# Reshaping a nanobody against a Rhodothermales glyoxalase

Our target is a glyoxalase from Rhodothermales.

Target sequence: MTERDRILLSLRPDVYASPAAATTELEAFLHRTLRPVLKLQNETLLALVAADVRKRVPGFDGFAPDDQRERLAETLRRDSRLKRVLLGVVYGALTQGELAFALAHEPEVRRRVVALLAERVTSQTGTVAGAV

Starting nanobody, numbered sequentially along the chain: EVQLVESGGGLVQPGGSLRLSCAASGFIFSLAEMSWVRQAPGKGLEWVSYIDGFLGTTNYADSVKGRFTISRDNSKNTLYLQMNSLRAEDTASYYCARRTEIQDGLGVWGQGTLVTVSS

This is the structural model for those sequences.
Amino acid sequence: MTERDRILLSLRPDVYASPAAATTELEAFLHRTLRPVLKLQNETLLALVAADVRKRVPGFDGFAPDDQRERLAETLRRDSRLKRVLLGVVYGALTQGELAFALAHEPEVRRRVVALLAERVTSQTGTVAGAV
Amino acid sequence: EVQLVESGGGLVQPGGSLRLSCAASGFIFSLAEMSWVRQAPGKGLEWVSYIDGFLGTTNYADSVKGRFTISRDNSKNTLYLQMNSLRAEDTASYYCARRTEIQDGLGVWGQGTLVTVSS
């Protein structure tokens, strides 16, 4: 294990662990790797989304909460450039072994990351609006 | 705001069945991992089951495997727990909970719904 990998692992926050054992390697990767990395990168991810929304969605901070949530979900569905940036933030925080796993299962891992990003961003609409 | 409201509890004889419901609002239900948790009188919280919002993968505590089924209806924003072959040990208040990426652990809980299994 490289020194970089050791440091990356040491930075990760604790996350809620389901008591049930993971049934697949992909499910294990979700819980053990992706959730801690997304939590670690939370402020960076929200700042990048807010910067994009500031340019593309005039008046976002004035929308009602339900409208903010729907607009963020739409942005994440439609904005391929933003998605690639956010995926890069997540992948850049992986150890070499974790990145190798993610690349070997790339279609499935990417879909999981995008789904987790969507839930994370749409759960924090007020924080995104405040950063716009 | 996130709200979860459980219903469907009641008194049932051993071997009987109940179906619990949990109405959800204030978040994108279809993306959320949802759980059922129970608390027997005088005991701590026991996790019962979860269902993944993304793939619909389910998992169960050993104590309920084969007897309980978790499911969801995303069109109605509703989580279900079908409980069959009920035993006295299943007597508890049952809560639904949402996993949140912001809060560590399970998020908002309702008031619960009481299930009593007794002859």

Every structure and binding outcome here is a computer prediction, and none has been measured.

## 1. R99Y

We begin in the binder's CDR3, where Arg99 hydrogen-bonds to the backbone of target Tyr16 and lies against both Tyr16 and the like-charged Arg35. One would expect the R99Y mutant to bind far more weakly than the starting design. No reliable pose emerges. Perhaps arginine's reach and hydrogen bonding outweigh the repulsion here.

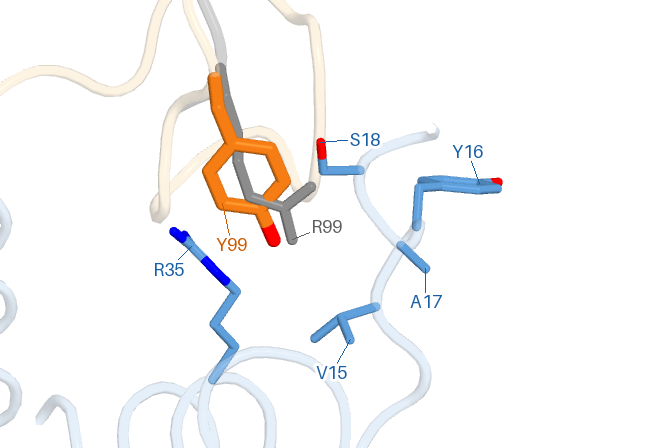
R99Y beside target Tyr16 and Arg35, with the old side chain gray, the new one orange and target residues blue. Throughout, dashed lines are the polar contacts of just the one model drawn; only those that persist from model to model count as bonds in the text.

## 2. A32K, R99M and G105Y

This mutant replaces Arg99 along with CDR1's Ala32, which grazes target Glu119, and CDR3's Gly105, which grazes target Tyr16. If I had to sum up the prediction, it'd be much worse. The binder's placement becomes uncertain, and we cannot single out a culprit.

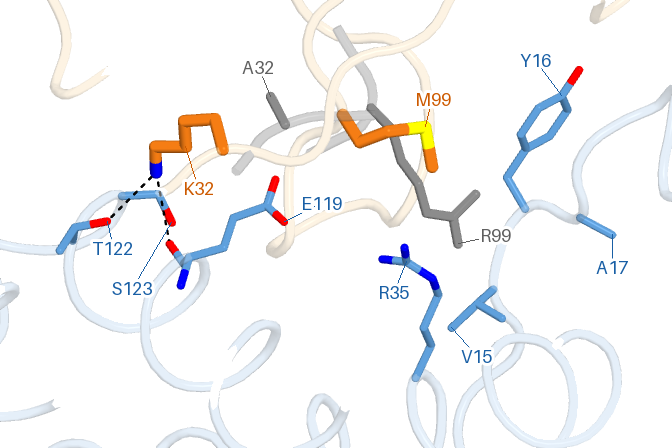
R99M and A32K, with target Tyr16, Arg35 and Glu119.

## 3. F27M

Phe27, in the binder's CDR1, only brushes target Arg69. With F27M, predicted binding weakens. There is no dependable pose, and so faint a contact hardly explains why.

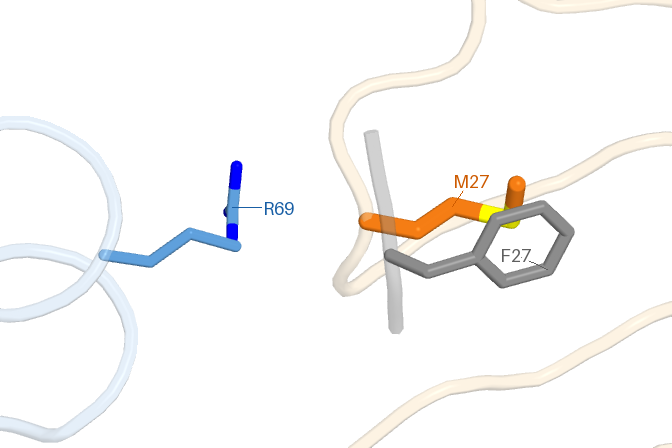
F27M near target Arg69.

## 4. F27Y

Now the same Phe27, at the edge of target Arg69, becomes tyrosine. My annotation: F27Y leaves predicted binding about the same, so we keep the starting design. Tyrosine brushes Arg69 too. Taken with methionine, this suggests that an aromatic ring matters, possibly for supporting the binder's own loop.

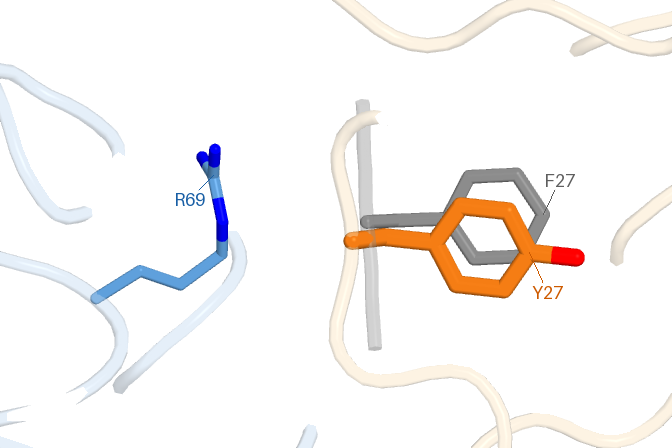
F27Y near target Arg69.

## 5. L31V

The binder's Leu31, also in CDR1, rests against Ala118 and Glu119 on a target helix. One would expect the L31V mutant to bind far more weakly than the starting design. It finds no convincing pose. Valine is shorter and branches closer to the backbone, so it may fail to reach that helix.

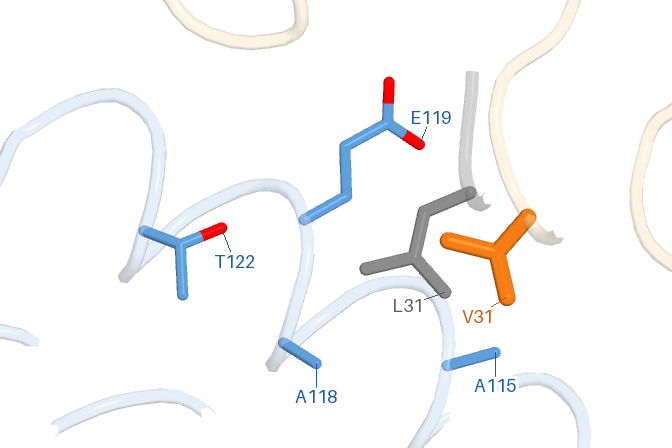
L31V with target Ala118, Glu119 and Thr122.

## 6. R99I

We return to the binder's Arg99 and its contacts with target Tyr16 and Arg35. In a word, the prediction for R99I is worse. The pose is again unresolved. Isoleucine's side chain cannot hydrogen-bond, and relieving the repulsion apparently isn't enough in this setting.

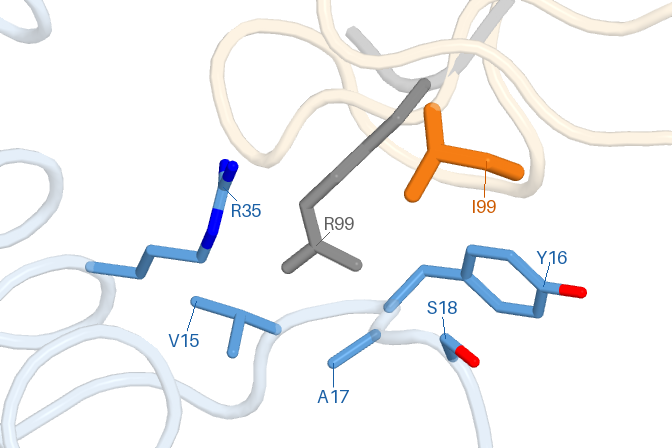
R99I with target Tyr16 and Arg35.

## 7. D104N

CDR3's Asp104 touches target Val15 and hydrogen-bonds to the backbone of Tyr16. With D104N, predicted binding holds about steady, and we stay with the starting design. Asparagine makes no lasting target contact, and binder Arg98 loses its bonds to target Glu119 and Ser123. These interactions seem dispensable here.

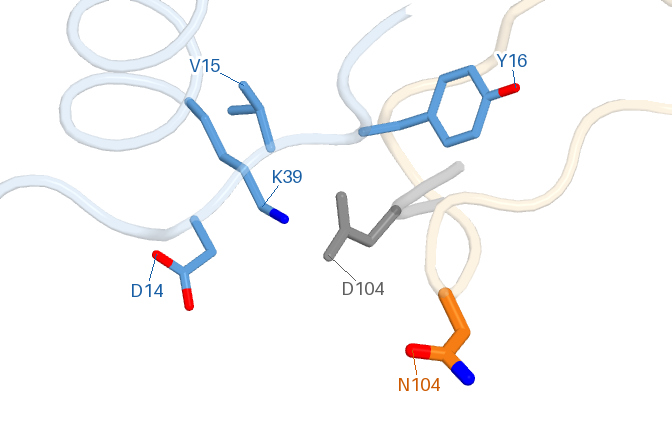
D104N with target Val15, Tyr16 and Lys39.

## 8. F54V and L55F

In the binder's CDR2, Phe54 lies against target Arg111, Arg112 and Ala115, while Leu55 touches Arg112. My annotation: this pair improves predicted binding, making it the best design so far.

Val54 now meets Ala115 and Phe55 covers both arginines, although binder Arg98 loses its salt bridge to target Glu119. Aromatic rings sit well against arginine, and this ring may be better placed one position along. We cannot separate the two mutations, and both carry forward.

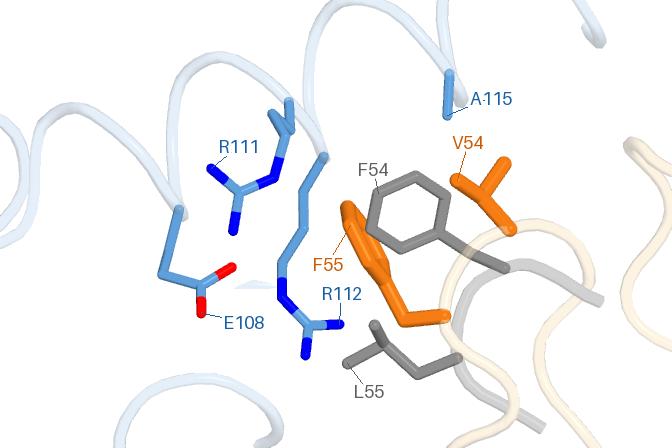
F54V and L55F with target Arg111, Arg112 and Ala115.

## 9. G26I and L106W

CDR1's Gly26 skims target Arg69, and CDR3's Leu106 leans on target Tyr16. One would expect this mutant to bind more weakly than the best design so far.

Ile26 hydrogen-bonds through its backbone to Arg69, Trp106 reaches target Tyr16 and Pro19, and salt bridges form elsewhere. But binder Leu31 leaves target Ala118 and Glu119, and binder Tyr50 loses its hydrogen bond to target Glu27. Those losses may outweigh the gains.

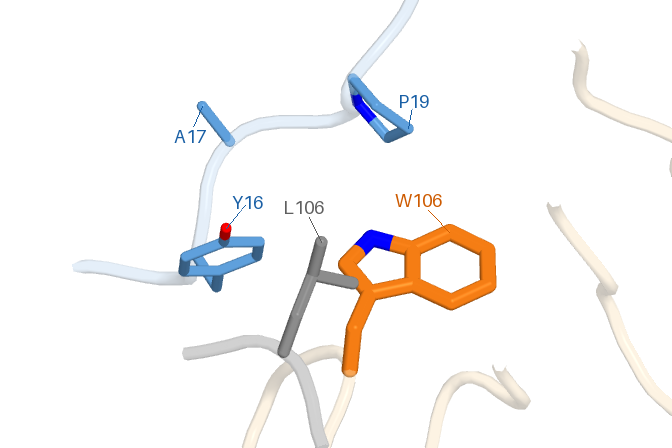
L106W with target Tyr16 and Pro19.

## 10. I28F and G105A

The binder's Ile28, in CDR1, nestles against target Arg69 and Thr122, while its Gly105 just reaches target Tyr16. Summed up, the prediction is much worse. No trustworthy pose remains. The ring might crowd the site, or alanine might restrict CDR3.

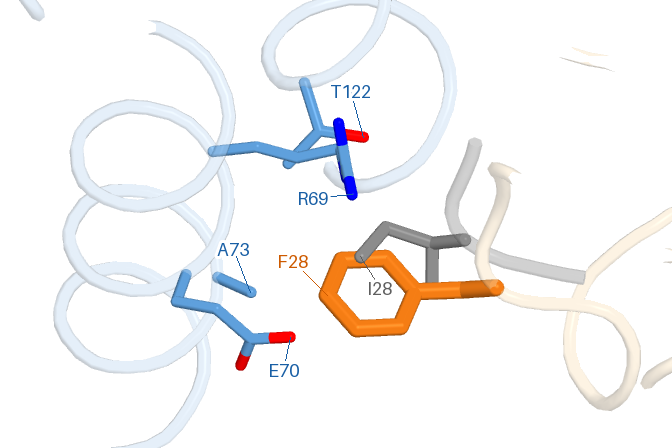
I28F with target Arg69 and Thr122.

## 11. A32D and T57I

Binder Ala32 sits at the fringe of target Glu119, and CDR2's Thr57 at the fringe of target Glu27. With A32D and T57I, predicted binding weakens sharply. The complex has no settled arrangement. Aspartate could repel Glu119, but either mutation might be responsible.

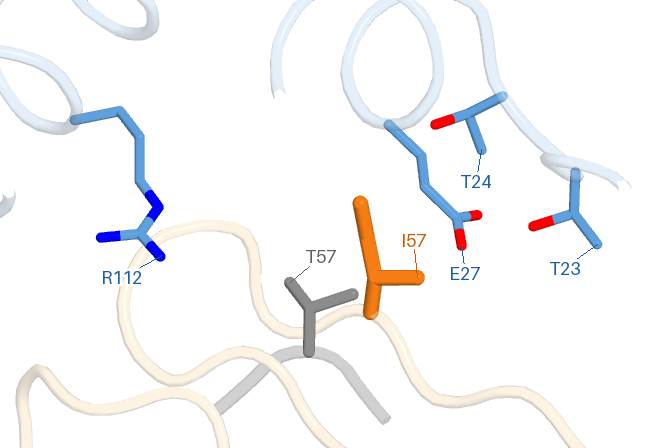
T57I with target Glu27 and Arg112.

## 12. R99Y, D104L and G105R

In the best design so far, binder Arg99 contacts target Tyr16 and Arg35, binder Asp104 forms a salt bridge with target Lys39, and binder Gly105 grazes Tyr16. My annotation: these mutations improve predicted binding, and all three carry forward.

Tyr99 lies against Arg35, Leu104 against Arg35 and Lys39, and Arg105 against Tyr16. Binder Arg98 regains its salt bridge to target Glu119. Remember that R99Y alone fared badly in the starting design, so context seems to matter. Perhaps Arg105 takes over at Tyr16, while leucine suits the hydrocarbon stems of the target's basic residues.

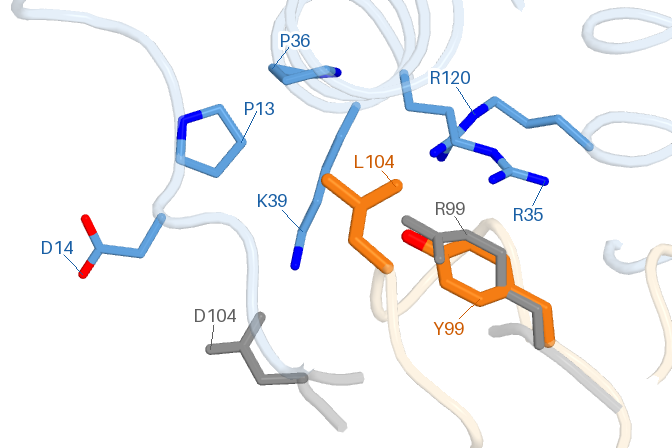
D104L and R99Y with target Arg35, Pro36 and Lys39, the old binder laid onto the new pose.

## 13. I102V

CDR3's Ile102 touches target Ser123 and Gln124, and its backbone hydrogen-bonds to target Lys39. One would expect the I102V mutant to bind more tightly than the best design so far, so we keep it. Valine retains only the Gln124 contact, while binder Tyr99 gains a hydrogen bond to the backbone of target Tyr16. The smaller side chain may let the loop settle more comfortably.

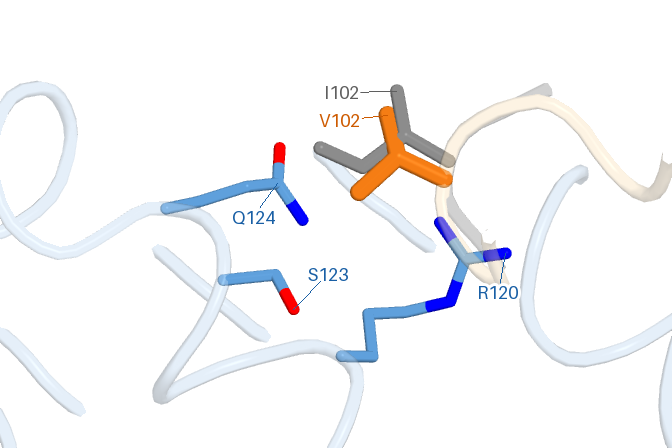
I102V with target Ser123 and Gln124.

## 14. T100D

Thr100, in the binder's CDR3, has no persistent contact with the target. In a word, the prediction for T100D is better, and it carries forward. Aspartate makes no steady contact either, but the backbones of binder Gly26 and Gln103 gain hydrogen bonds to target Arg69 and Lys39, respectively. I suspect an indirect effect on loop shape.

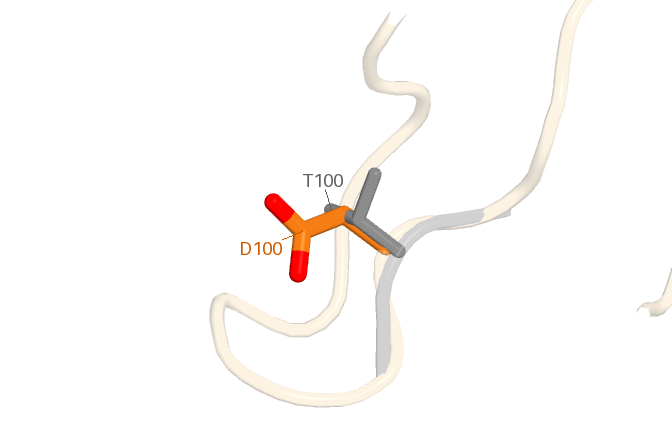
T100D, with no target residue close enough to draw.

## 15. G53S

CDR2's Gly53 also lacks a steady target contact. With G53S, predicted binding is about unchanged, so we retain glycine. Serine stays off the target, but binder Val54 trades target Ala115 for Arg111 and Arg112, and binder Phe55 reaches target Glu108. The exchange appears roughly even.

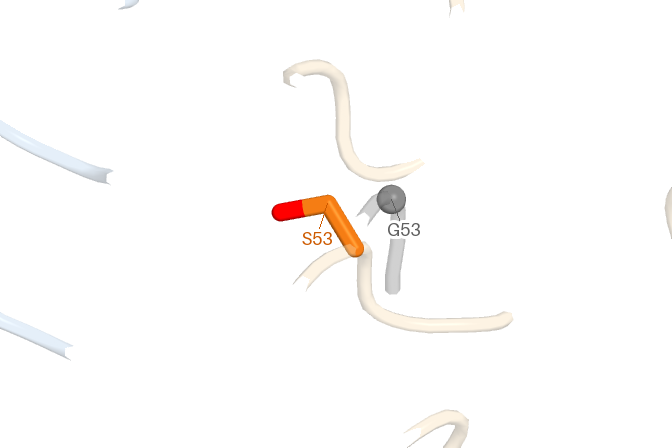
G53S, with no target residue near enough to show.

## 16. E33D and L104D

CDR1's Glu33 forms a salt bridge with target Arg35, near the like-charged target Glu27. Binder Leu104 touches target Val15, Arg35 and Lys39, with a backbone-to-backbone hydrogen bond to Tyr16. My annotation: this pair makes predicted binding far worse.

Asp33 pairs with target Arg35 and Arg112, and Asp104 with Lys39. Yet position 104 leaves Arg35, binder Tyr50 loses its hydrogen bond to target His31, and binder Gln103 loses its bond to Lys39. The new salt bridges may not repay the cost of pulling charges out of water.

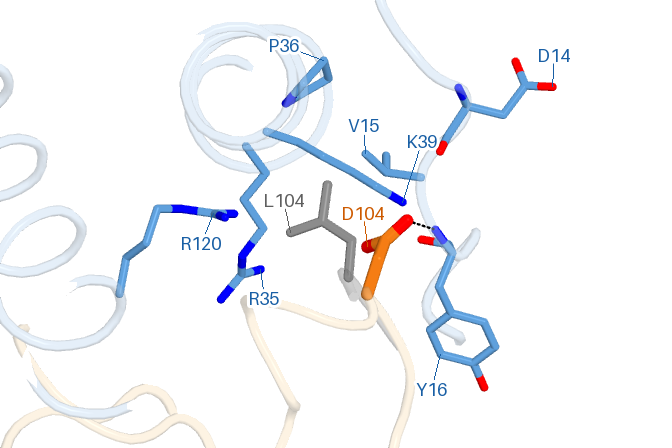
L104D with target Val15, Tyr16, Arg35 and Lys39.

## 17. F55L, V102I and L104D

Here three binder residues revert: Phe55, which covers target Arg111 and Arg112; Val102, which touches target Gln124; and Leu104, against target Val15, Arg35 and Lys39. One would expect this mutant to bind far more weakly than the best design so far.

Leu55 loses steady contact, while Ile102 spreads across target Arg120, Ser123 and Gln124. Asp104 pairs with Lys39 but leaves Arg35, and binder Gln103 again loses its hydrogen bond. Sharing L104D with the previous mutant makes that mutation a suspect, though neither isolates it.

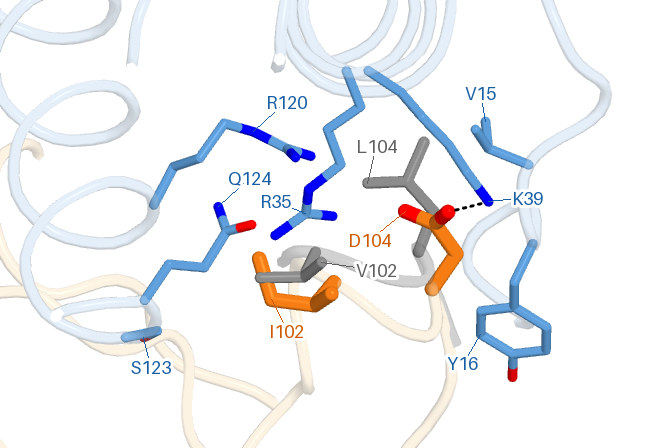
L104D and V102I with target Val15, Lys39, Ser123 and Gln124.

## What this target wants from a binder

The best design overall is mutant 14, carrying F54V, L55F, R99Y, T100D, I102V, D104L and G105R. Its modelled interface is confident, and its predicted binding is far better than at the start.

Final sequence: EVQLVESGGGLVQPGGSLRLSCAASGFIFSLAEMSWVRQAPGKGLEWVSYIDGVFGTTNYADSVKGRFTISRDNSKNTLYLQMNSLRAEDTASYYCARYDEVQLRLGVWGQGTLVTVSS

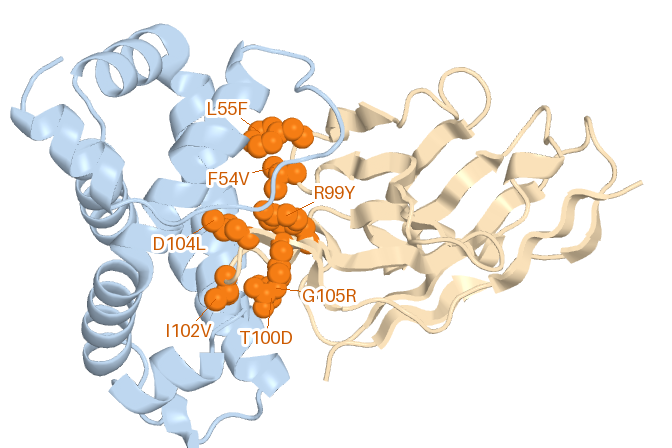
The final complex, with the target pale blue, the binder pale orange and side chains that differ from the start as orange spheres.

The predictions favor aromatic and nonpolar side chains against the target's basic residues: binder Phe55 on Arg111 and Arg112, with Val54 beside it on Ala115, and binder Tyr99 and Leu104 around Arg35 and Lys39. Tyr99 is favored only in combination, in a design where binder Arg105 covers target Tyr16. CDR3 also does better with a compact valine at 102 and aspartate at 100.

In CDR1, the predictions favor an aromatic ring at 27 and leucine at 31, with Ile28 retained against target Arg69 and Thr122. The modelled interface also rests on salt bridges from binder Glu33 and Glu101 to target Arg35, and from binder Arg98 to target Glu119. Binder Tyr50 hydrogen-bonds to target Glu27 and His31, while binder Trp47 and Asn59 hold the target loop around Ala20.

The predictions discourage shortening binder Leu31 to valine or replacing Arg99 on its own. More tentatively, since these came in combinations, they discourage a charge at 32 or a return to aspartate at 104. Extra contacts, even salt bridges, do not guarantee better predicted binding here.